Interviewer: The target is the bacterial iron donor protein CyaY, and the binder is a small two-helix protein.
Target sequence: MPTRSDFANDSLFRGAVQDVYEALAEQFEDILEELEESNPTKADFFEPQLSAGSLTIAFEDNSVFMLSQQTPTHEIWLSANYTAWHFLCQQGQWIERDSGDAMTDILAQLLCEKIGLEVQIQL
Starting binder, our first template: SYRRRAQEALVEEVERENREFVRWVRENPGTSREDINRRARELAEGQIRKAEELERALDALEAQ

Structure prediction before any mutation:
Amino acid sequence: MPTRSDFANDSLFRGAVQDVYEALAEQFEDILEELEESNPTKADFFEPQLSAGSLTIAFEDNSVFMLSQQTPTHEIWLSANYTAWHFLCQQGQWIERDSGDAMTDILAQLLCEKIGLEVQIQL
Amino acid sequence: SYRRRAQEALVEEVERENREFVRWVRENPGTSREDINRRARELAEGQIRKAEELERALDALEAQ
Repeated sequence: MPTRSDFANDSLFRGAVQDVYEALAEQFEDILEELEESNPTKADFFEPQLSAGSLTIAFEDNSVFMLSQQTPTHEIWLSANYTAWHFLCQQGQWIERDSGDAMTDILAQLLCEKIGLEVQIQL
Repeated sequence: SYRRRAQEALVEEVERENREFVRWVRENPGTSREDINRRARELAEGQIRKAEELERALDALEAQ
């Protein structure tokens, strides 16, 4: 039943999600910079693309992580590796609704599996 | 309630669309990053429009 959320209305939800996407995109660029420093003859390990309502990350292995907003449930959904995660905002933190894992931890783990480098993602 | 049912139907549609997109990328290994990003953008924009249209329709019904 996707009827509860921490947001008073859909507009506040959409604004919060866009802020999250902008912060994540900035951190993905920082990670790319670190990778380029560690591998000076190689670049473009992945490509983030920010749009209204979504953030995608395309990888060299022909795969994609897709973050999308779900206005009816006030959730951020991550689709990757034939799996989906559904994040709710609770007390300012985005938490997977079934496991309780933080969205930033899940993203960091998935990215580590793709690039072979432990990363930290903070919101 | 009608609002809840309509919202659940849209949520199920979006979930299916996202799964199909991720699968499509995997099954089409020759697709460029530019094409992947364009399709993801078009998918997301369409989903936003459907959610906005639903919100407006529900608001209109509740104003009756």

Designer: The structures here are computed, and so is the direction of every change in binding; no measurement has confirmed any of it.

Interviewer: The first mutant carries two changes, N18H and P29S. N18, on the binder's first helix, rests against target M66 and hydrogen-bonds to target S68. P29, in the loop between the helices, only grazes target N62. Is the binding of the binder to the target lower or higher after N18H and P29S?

Designer: Lower, by prediction, so the template stays as it was. The model finds no arrangement of this mutant that it trusts, so there are no new contacts to read. The reason stays open, as does which change is at fault.

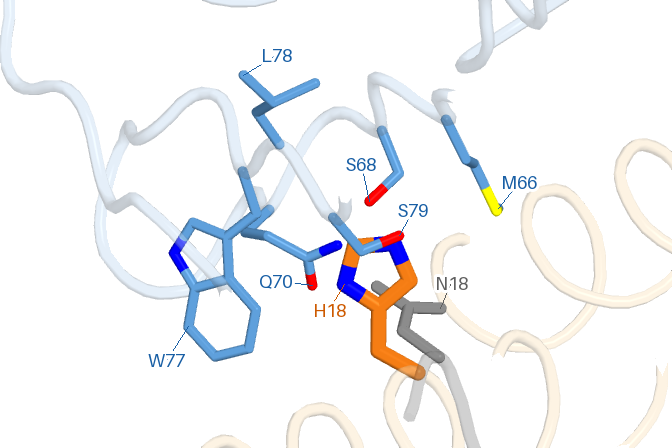
N18H on the binder's first helix, with target residues M66, S68 and W77 among those drawn; the old side chain is gray, the new one orange and the target's residues blue. Throughout, dashed lines are the polar contacts of just the one model drawn; a bond that most other predictions lack is treated as absent in the text.

Interviewer: Consider P29W, alone. The old proline sits in the loop, just grazing target N62. Does it raise, lower, or preserve binding to the target?

Designer: It lowers it, the model predicts, and the template is unchanged. Again no trustworthy arrangement emerges. Tryptophan is far bulkier than proline, and the loop may not accommodate it, but no contacts are available to test that.

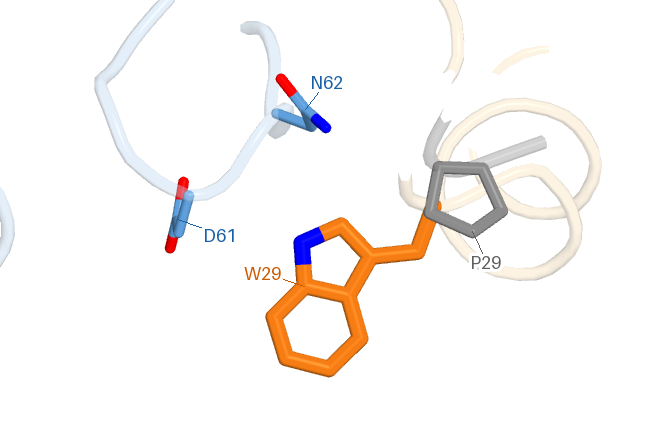
P29W in the binder's loop, near target residues D61 and N62.

Interviewer: Next is V14N. V14 is on the first helix, its greasy side chain lying against target Q70. I would like to ask, if you don't mind, whether V14N is bad news for the binding of the binder.

Designer: No, it's good news: predicted binding is far better, and V14N joins the template. N14 now hydrogen-bonds to target Q70. A polar side chain probably suits that polar partner better than valine did. Elsewhere, the binder's Q47 also gains a hydrogen bond to Q70, and its A44 settles against target G53.

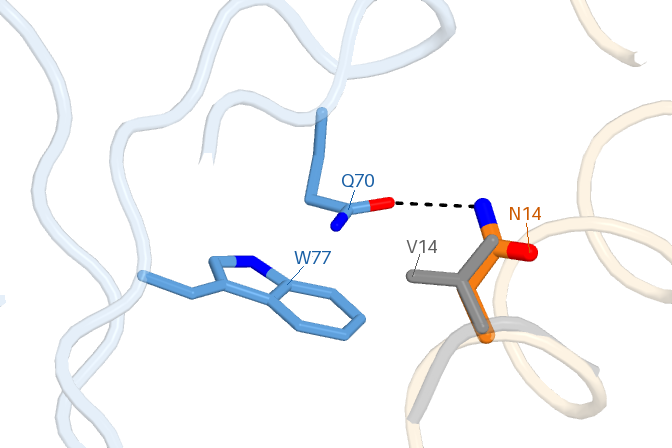
V14N on the first helix, facing target residues Q70 and W77.

Interviewer: Three changes now: V22I, V25Q and N37L. On the first helix, V22 touches target S79, while V25 lies against target S63 and V64 and hydrogen-bonds to N62 through its own backbone. On the second helix, N37 touches target Q49 and hydrogen-bonds to target T56. Is binding better after these changes, or not?

Designer: Not. It's worse, by prediction, and the template stays. I22 adds contact with target Y82, and L37 reaches target A58 and V64, but Q25 merely brushes V64. The binder's unchanged N18 also loses both M66 and S68. Those losses may outweigh the gains, though the three changes can't be separated.

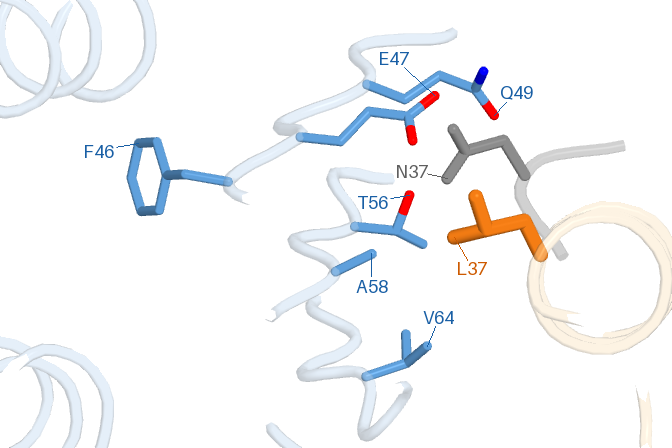
N37L on the second helix, with target residues Q49, T56, A58 and V64 among those drawn.

Interviewer: This mutant combines Q7R, N14F and N18F, all on the first helix. Q7 just reaches target P72, N14 hydrogen-bonds to target Q70, and N18 touches M66 and hydrogen-bonds to S68. Is the binding lower or higher?

Designer: Lower, the prediction says; the template holds. F18 spreads over target M66, W77, L78, S79 and A84, and F14 meets P72 and W77, but R7 has no lasting contact. The hydrogen bond from position 14 to Q70 is gone, since phenylalanine's side chain can't form one. That may contribute, but the trio hides each change's share.

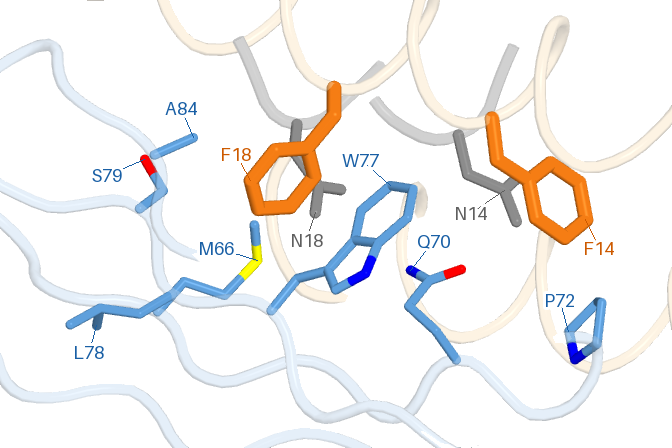
N14F and N18F on the first helix, with target residues M66, Q70, P72 and W77 among those drawn.

Interviewer: Consider N18F, V22I and N37L together. N18 touches target M66 and S68, V22 touches S79, and N37 touches Q49 and T56. Do they raise, lower, or preserve binding?

Designer: They raise it, by prediction, and all three enter the template. The binder shifts on the target. F18 lies against M66, W77, L78, S79 and A84; I22 meets S79, Y82 and A84; L37 meets T56 and V64. More greasy surface against a largely greasy patch is a likely reason, with the credit shared.

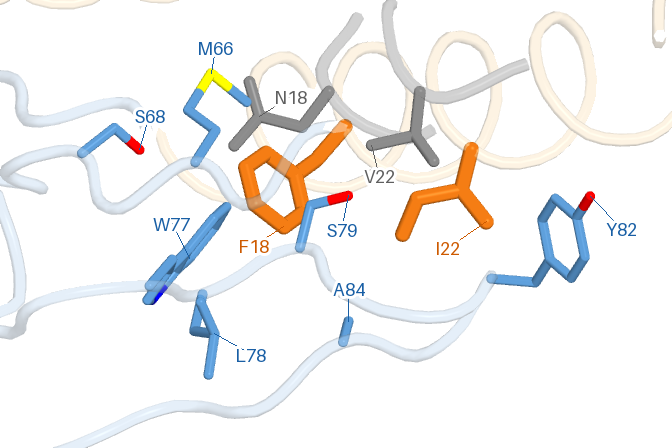
N18F and V22I on the first helix, with target residues M66, W77, S79, Y82 and A84 among those drawn.

Interviewer: Now N14F, E15V and I22K. N14 hydrogen-bonds to target Q70 and touches W77. E15 lies against W77 and hydrogen-bonds to target H86. I22 nestles among S79, Y82 and A84. May I ask whether this is bad news for binding?

Designer: Yes, it's bad news: binding is predicted to be far worse, and the template stays. The model offers no reliable arrangement. A charged lysine replacing a well-packed isoleucine could well hurt, but any of the three may be responsible.

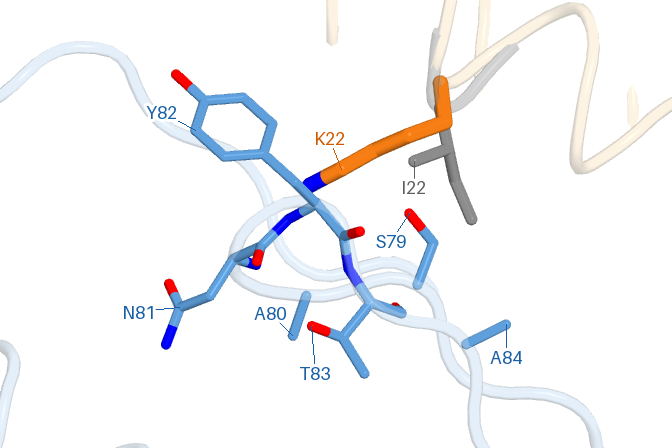
I22K on the first helix, laid onto the earlier design's pose, with target residues S79, Y82 and A84 among those drawn.

Interviewer: Two changes on the first helix, Q7E and V25Q. Q7 just reaches target P72, and V25 now lies against target Y82. Is binding better after them, or not?

Designer: Better, yes, in the prediction, and both are carried forward. Yet the contacts hardly move: E7 still grazes P72, and Q25 still lies against Y82. They don't explain the gain, nor which change brings it.

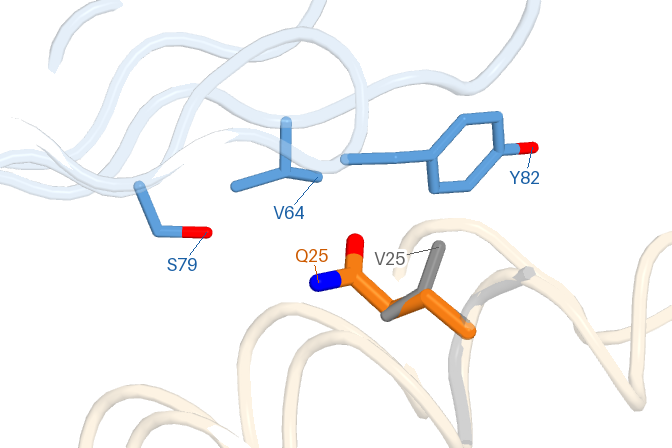
V25Q on the first helix, near target residues V64, S79 and Y82.

Interviewer: Three tyrosines on the second helix: I36Y, A40Y and E55Y. I36 rests against target V64, and A40 against M66. E55 forms a salt bridge with target R14, though it also sits near the like-charged D10. Is binding lower or higher?

Designer: Lower, and by a wide margin, in the prediction; the template is kept. Y36 only skims N62 and V64, Y40 still meets M66, and Y55 moves to target T71. Tyrosine carries no charge to pair with R14, which may be part of the cost.

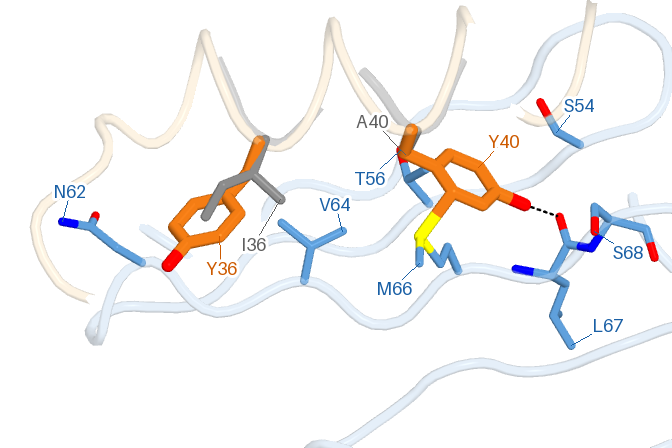
I36Y and A40Y on the second helix, with target residues N62, V64 and M66 among those drawn.

Interviewer: Consider N14Y, R33Q and E55R. N14 hydrogen-bonds to target Q70. R33, on the second helix, has a salt bridge with target E47, and its side chain hydrogen-bonds to the backbone of F45 and F59. E55 pairs with R14. What happens to binding: raised, lowered, or preserved?

Designer: Lowered, according to the model, so the template remains. Y14 meets P72 and W77 without bonding to Q70. Q33 finds new hydrogen bonds around F59, N62 and S63, but R55 scarcely meets D10. Both salt bridges are gone, a plausible reason, though the changes came together.

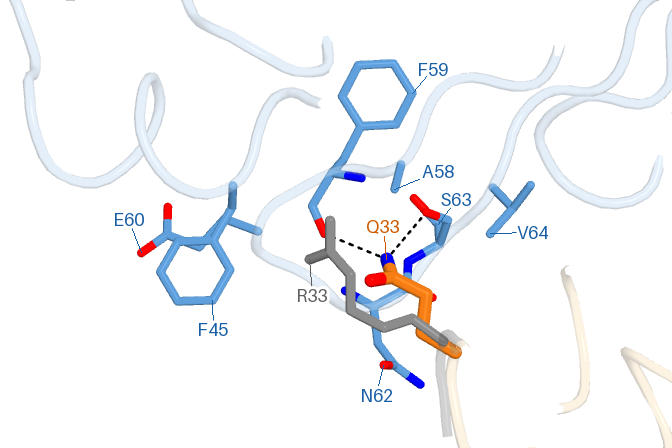
R33Q on the second helix, with target residues F45, A58, F59 and N62 among those drawn.

Interviewer: Here F21Y joins R33K. F21, on the first helix, lies against target M66, and R33 has the salt bridge and hydrogen bonds you just lost. Is this pair bad news for binding?

Designer: No, neither good nor bad: predicted binding is about the same, and the template isn't replaced. Y21 keeps M66 and adds S79, while K33 retains only A58. The contacts don't explain why losing so much at 33 costs so little here.

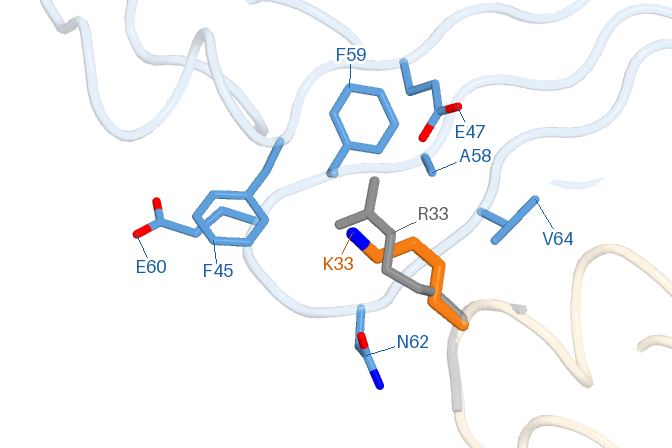
R33K on the second helix, with target residues F45, E47, A58 and F59 among those drawn.

Interviewer: I36V is a single change on the second helix, where I36 rests against target V64. Is binding better after it, or not?

Designer: Not better; unchanged, by prediction, and the template stays. V36 still rests against V64. Valine is only slightly smaller and just as greasy, which probably explains the tie.

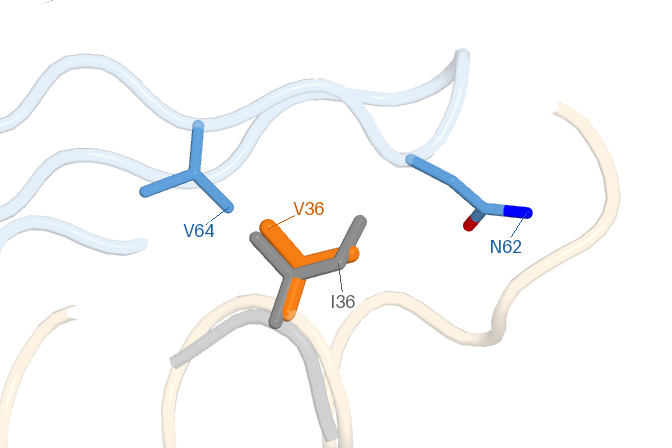
I36V on the second helix, near target residues N62 and V64.

Interviewer: Next, A40L and I48N, both on the second helix. A40 touches target M66, and I48 touches target G53. Is binding higher or lower?

Designer: Neither; it's predicted to be essentially the same, and the template stands. L40 touches V64 and M66, and N48 hydrogen-bonds to target Q69. Meanwhile the binder's F18 loses L78 and A84, and its F21 loses M66. Gains and losses may simply cancel.

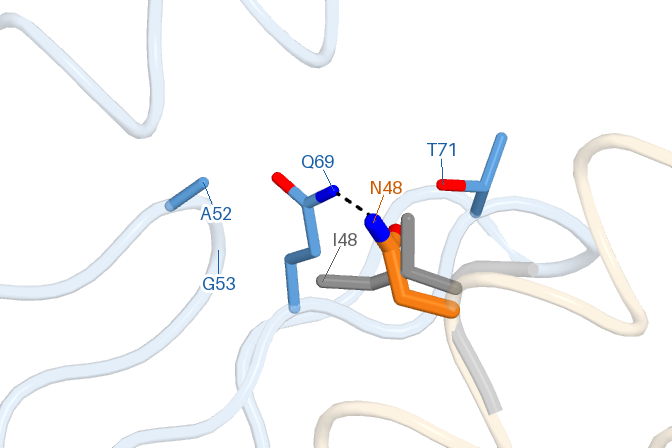
I48N on the second helix, near target residues A52, G53, Q69 and T71.

Interviewer: Consider F21Y by itself. F21 lies against target M66. Does it raise, lower, or preserve binding?

Designer: It preserves it, the model expects, and the template doesn't change. Y21 keeps M66 and adds S79. The aromatic ring is retained, so a small difference is unsurprising.

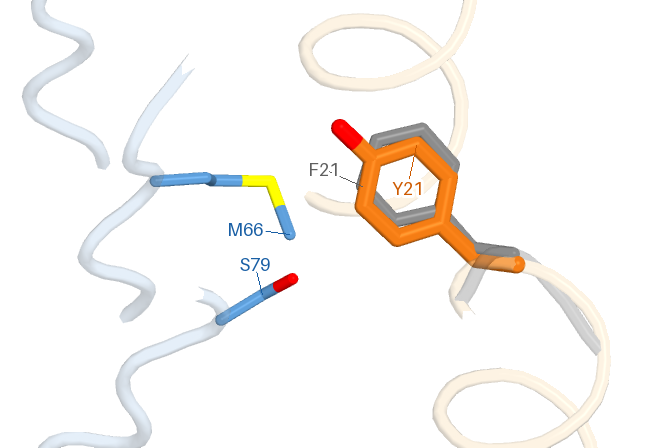
F21Y on the first helix, near target residues M66 and S79.

Interviewer: Now E15L with A40G. E15 lies against target W77, hydrogen-bonds to H86 and forms a salt bridge with R97. A40 touches M66. Would you call this bad news?

Designer: No, neither good nor bad; predicted binding is about level, and the template stays. L15 keeps W77 but loses H86 and R97. G40 hardly meets M66, and the binder's F18 loses M66 too. Leucine's greasy contact with W77 may compensate in part, but the contacts alone don't settle it.

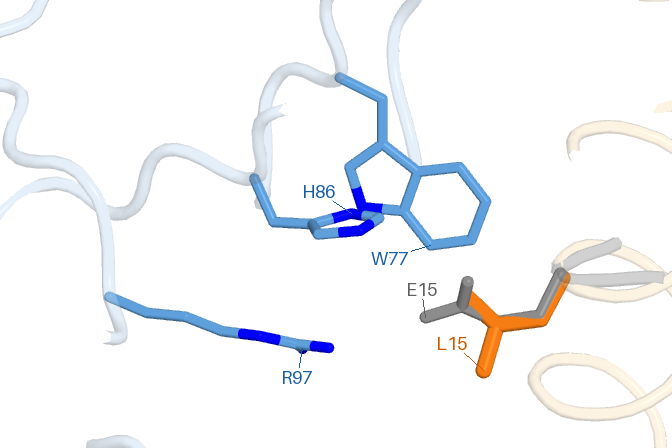
E15L on the first helix, near target residues W77, H86 and R97.

Interviewer: This mutant has I22V and A40F. I22 sits among target S79, Y82 and A84, and A40 rests against M66. Is binding better, or not?

Designer: Not. It's much worse in the prediction, and the template is retained. V22 keeps only Y82. F40 gains T56, M66, L67 and S68, but the binder's F18 loses M66 and its E15 loses the hydrogen bond to H86. The large ring at 40 may disturb its neighbors, though I22V could share the blame.

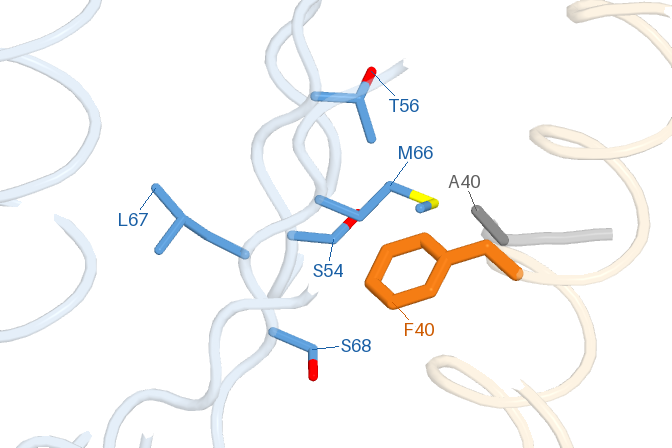
A40F on the second helix, near target residues T56, M66, L67 and S68.

Interviewer: E15V and F18Y, on the first helix. E15 touches target W77, H86 and R97, while F18 covers M66, W77, L78, S79 and A84. Is binding lower or higher?

Designer: Much lower, by prediction; the template stays. V15 keeps only W77. Y18 hydrogen-bonds to S68 but loses L78 and A84. Tyrosine's added polarity may suit this greasy patch poorly, but the contacts don't fully account for so large a drop, or assign it to one change.

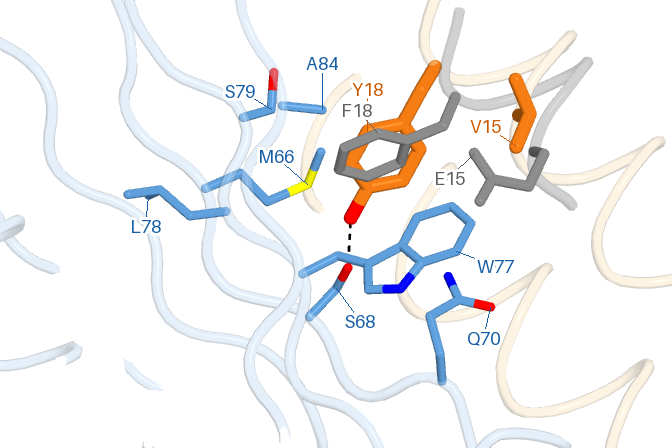
E15V and F18Y on the first helix, with target residues M66, S68, W77, L78 and A84 among those drawn.

Interviewer: Consider R41F, Q47S and I48W on the second helix. R41 brushes target Q49 and S51, Q47 hydrogen-bonds to Q70, and I48 touches G53. Raised, lowered, or preserved?

Designer: Preserved, in the prediction, with no new template. F41 rests against S51, S47 only skims S68 and Q70, and W48 covers A52 and G53. Added aromatic contact may offset the lost hydrogen bond.

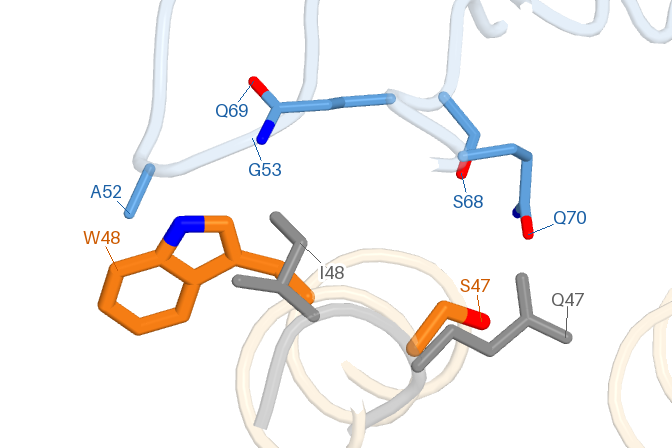
Q47S and I48W on the second helix, with target residues A52, G53, S68 and Q70 among those drawn.

Interviewer: V11A now, together with F21Y. On the first helix, V11 touches target P72 and T73, and F21 touches M66. Is the pair bad news for binding?

Designer: No, it's good news: binding is predicted to be better, and both changes enter the template. A11 makes only light contact with P72, T73 and W77, while Y21 meets M66 and S79. F21Y alone made no difference, so V11A probably matters, at least in this pairing. The contacts don't show why a smaller side chain helps.

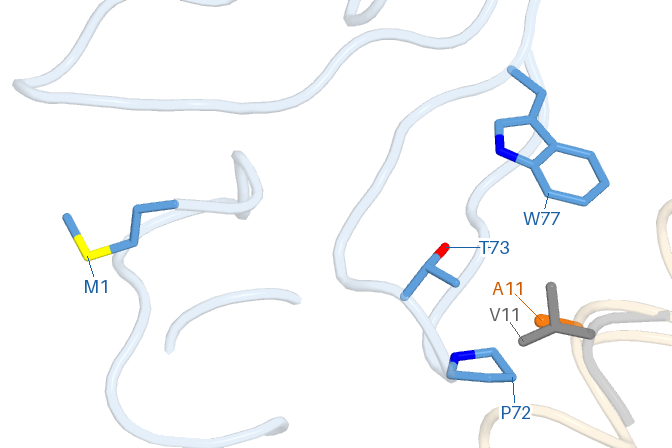
V11A on the first helix, near target residues M1, P72, T73 and W77.

Interviewer: Which design is the overall best, then?

Designer: That one, predicted to bind far better than the start. It carries Q7E, V11A, V14N, N18F, F21Y, V22I, V25Q and N37L.
Final binder sequence: SYRRRAEEALAEENEREFREYIRWQRENPGTSREDILRRARELAEGQIRKAEELERALDALEAQ

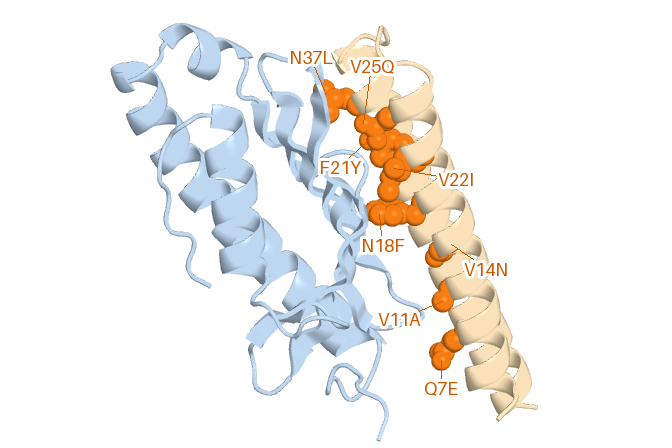
The whole final complex, with the target in pale blue, the binder in pale orange, and the side chains that differ from the start as orange spheres.

Interviewer: So what does this target want from a binder?

Designer: The predictions favor a greasy center with polar contacts around it. On the first helix, F18 and I22 cover target M66, W77, L78, S79, Y82 and A84. Keep 18 aromatic and nonpolar, and 22 greasy; lysine or valine at 22 appeared only in much weaker mutants, always with other changes.

Position 14 wants asparagine for target Q70, the clearest single gain. Phenylalanine or tyrosine there came only in losing combinations. Position 21 accepts phenylalanine or tyrosine, and alanine at 11 looks favorable.

On the second helix, 36 wants a modest greasy side chain, isoleucine or valine. Leucine at 37 came with one loss and one gain, so its value depends on the company it keeps. Keep 40 small: glycine and leucine were tolerated in pairs, but phenylalanine and tyrosine came with large losses.

For charge, R33 pairs with target E47 and E55 with target R14. Keeping both is sensible, although lysine at 33 was tolerated once. E15 is less certain: leucine passed in a pair, while valine appeared in two poor mutants. Finally, leave P29 in the loop, since tryptophan alone weakened predicted binding.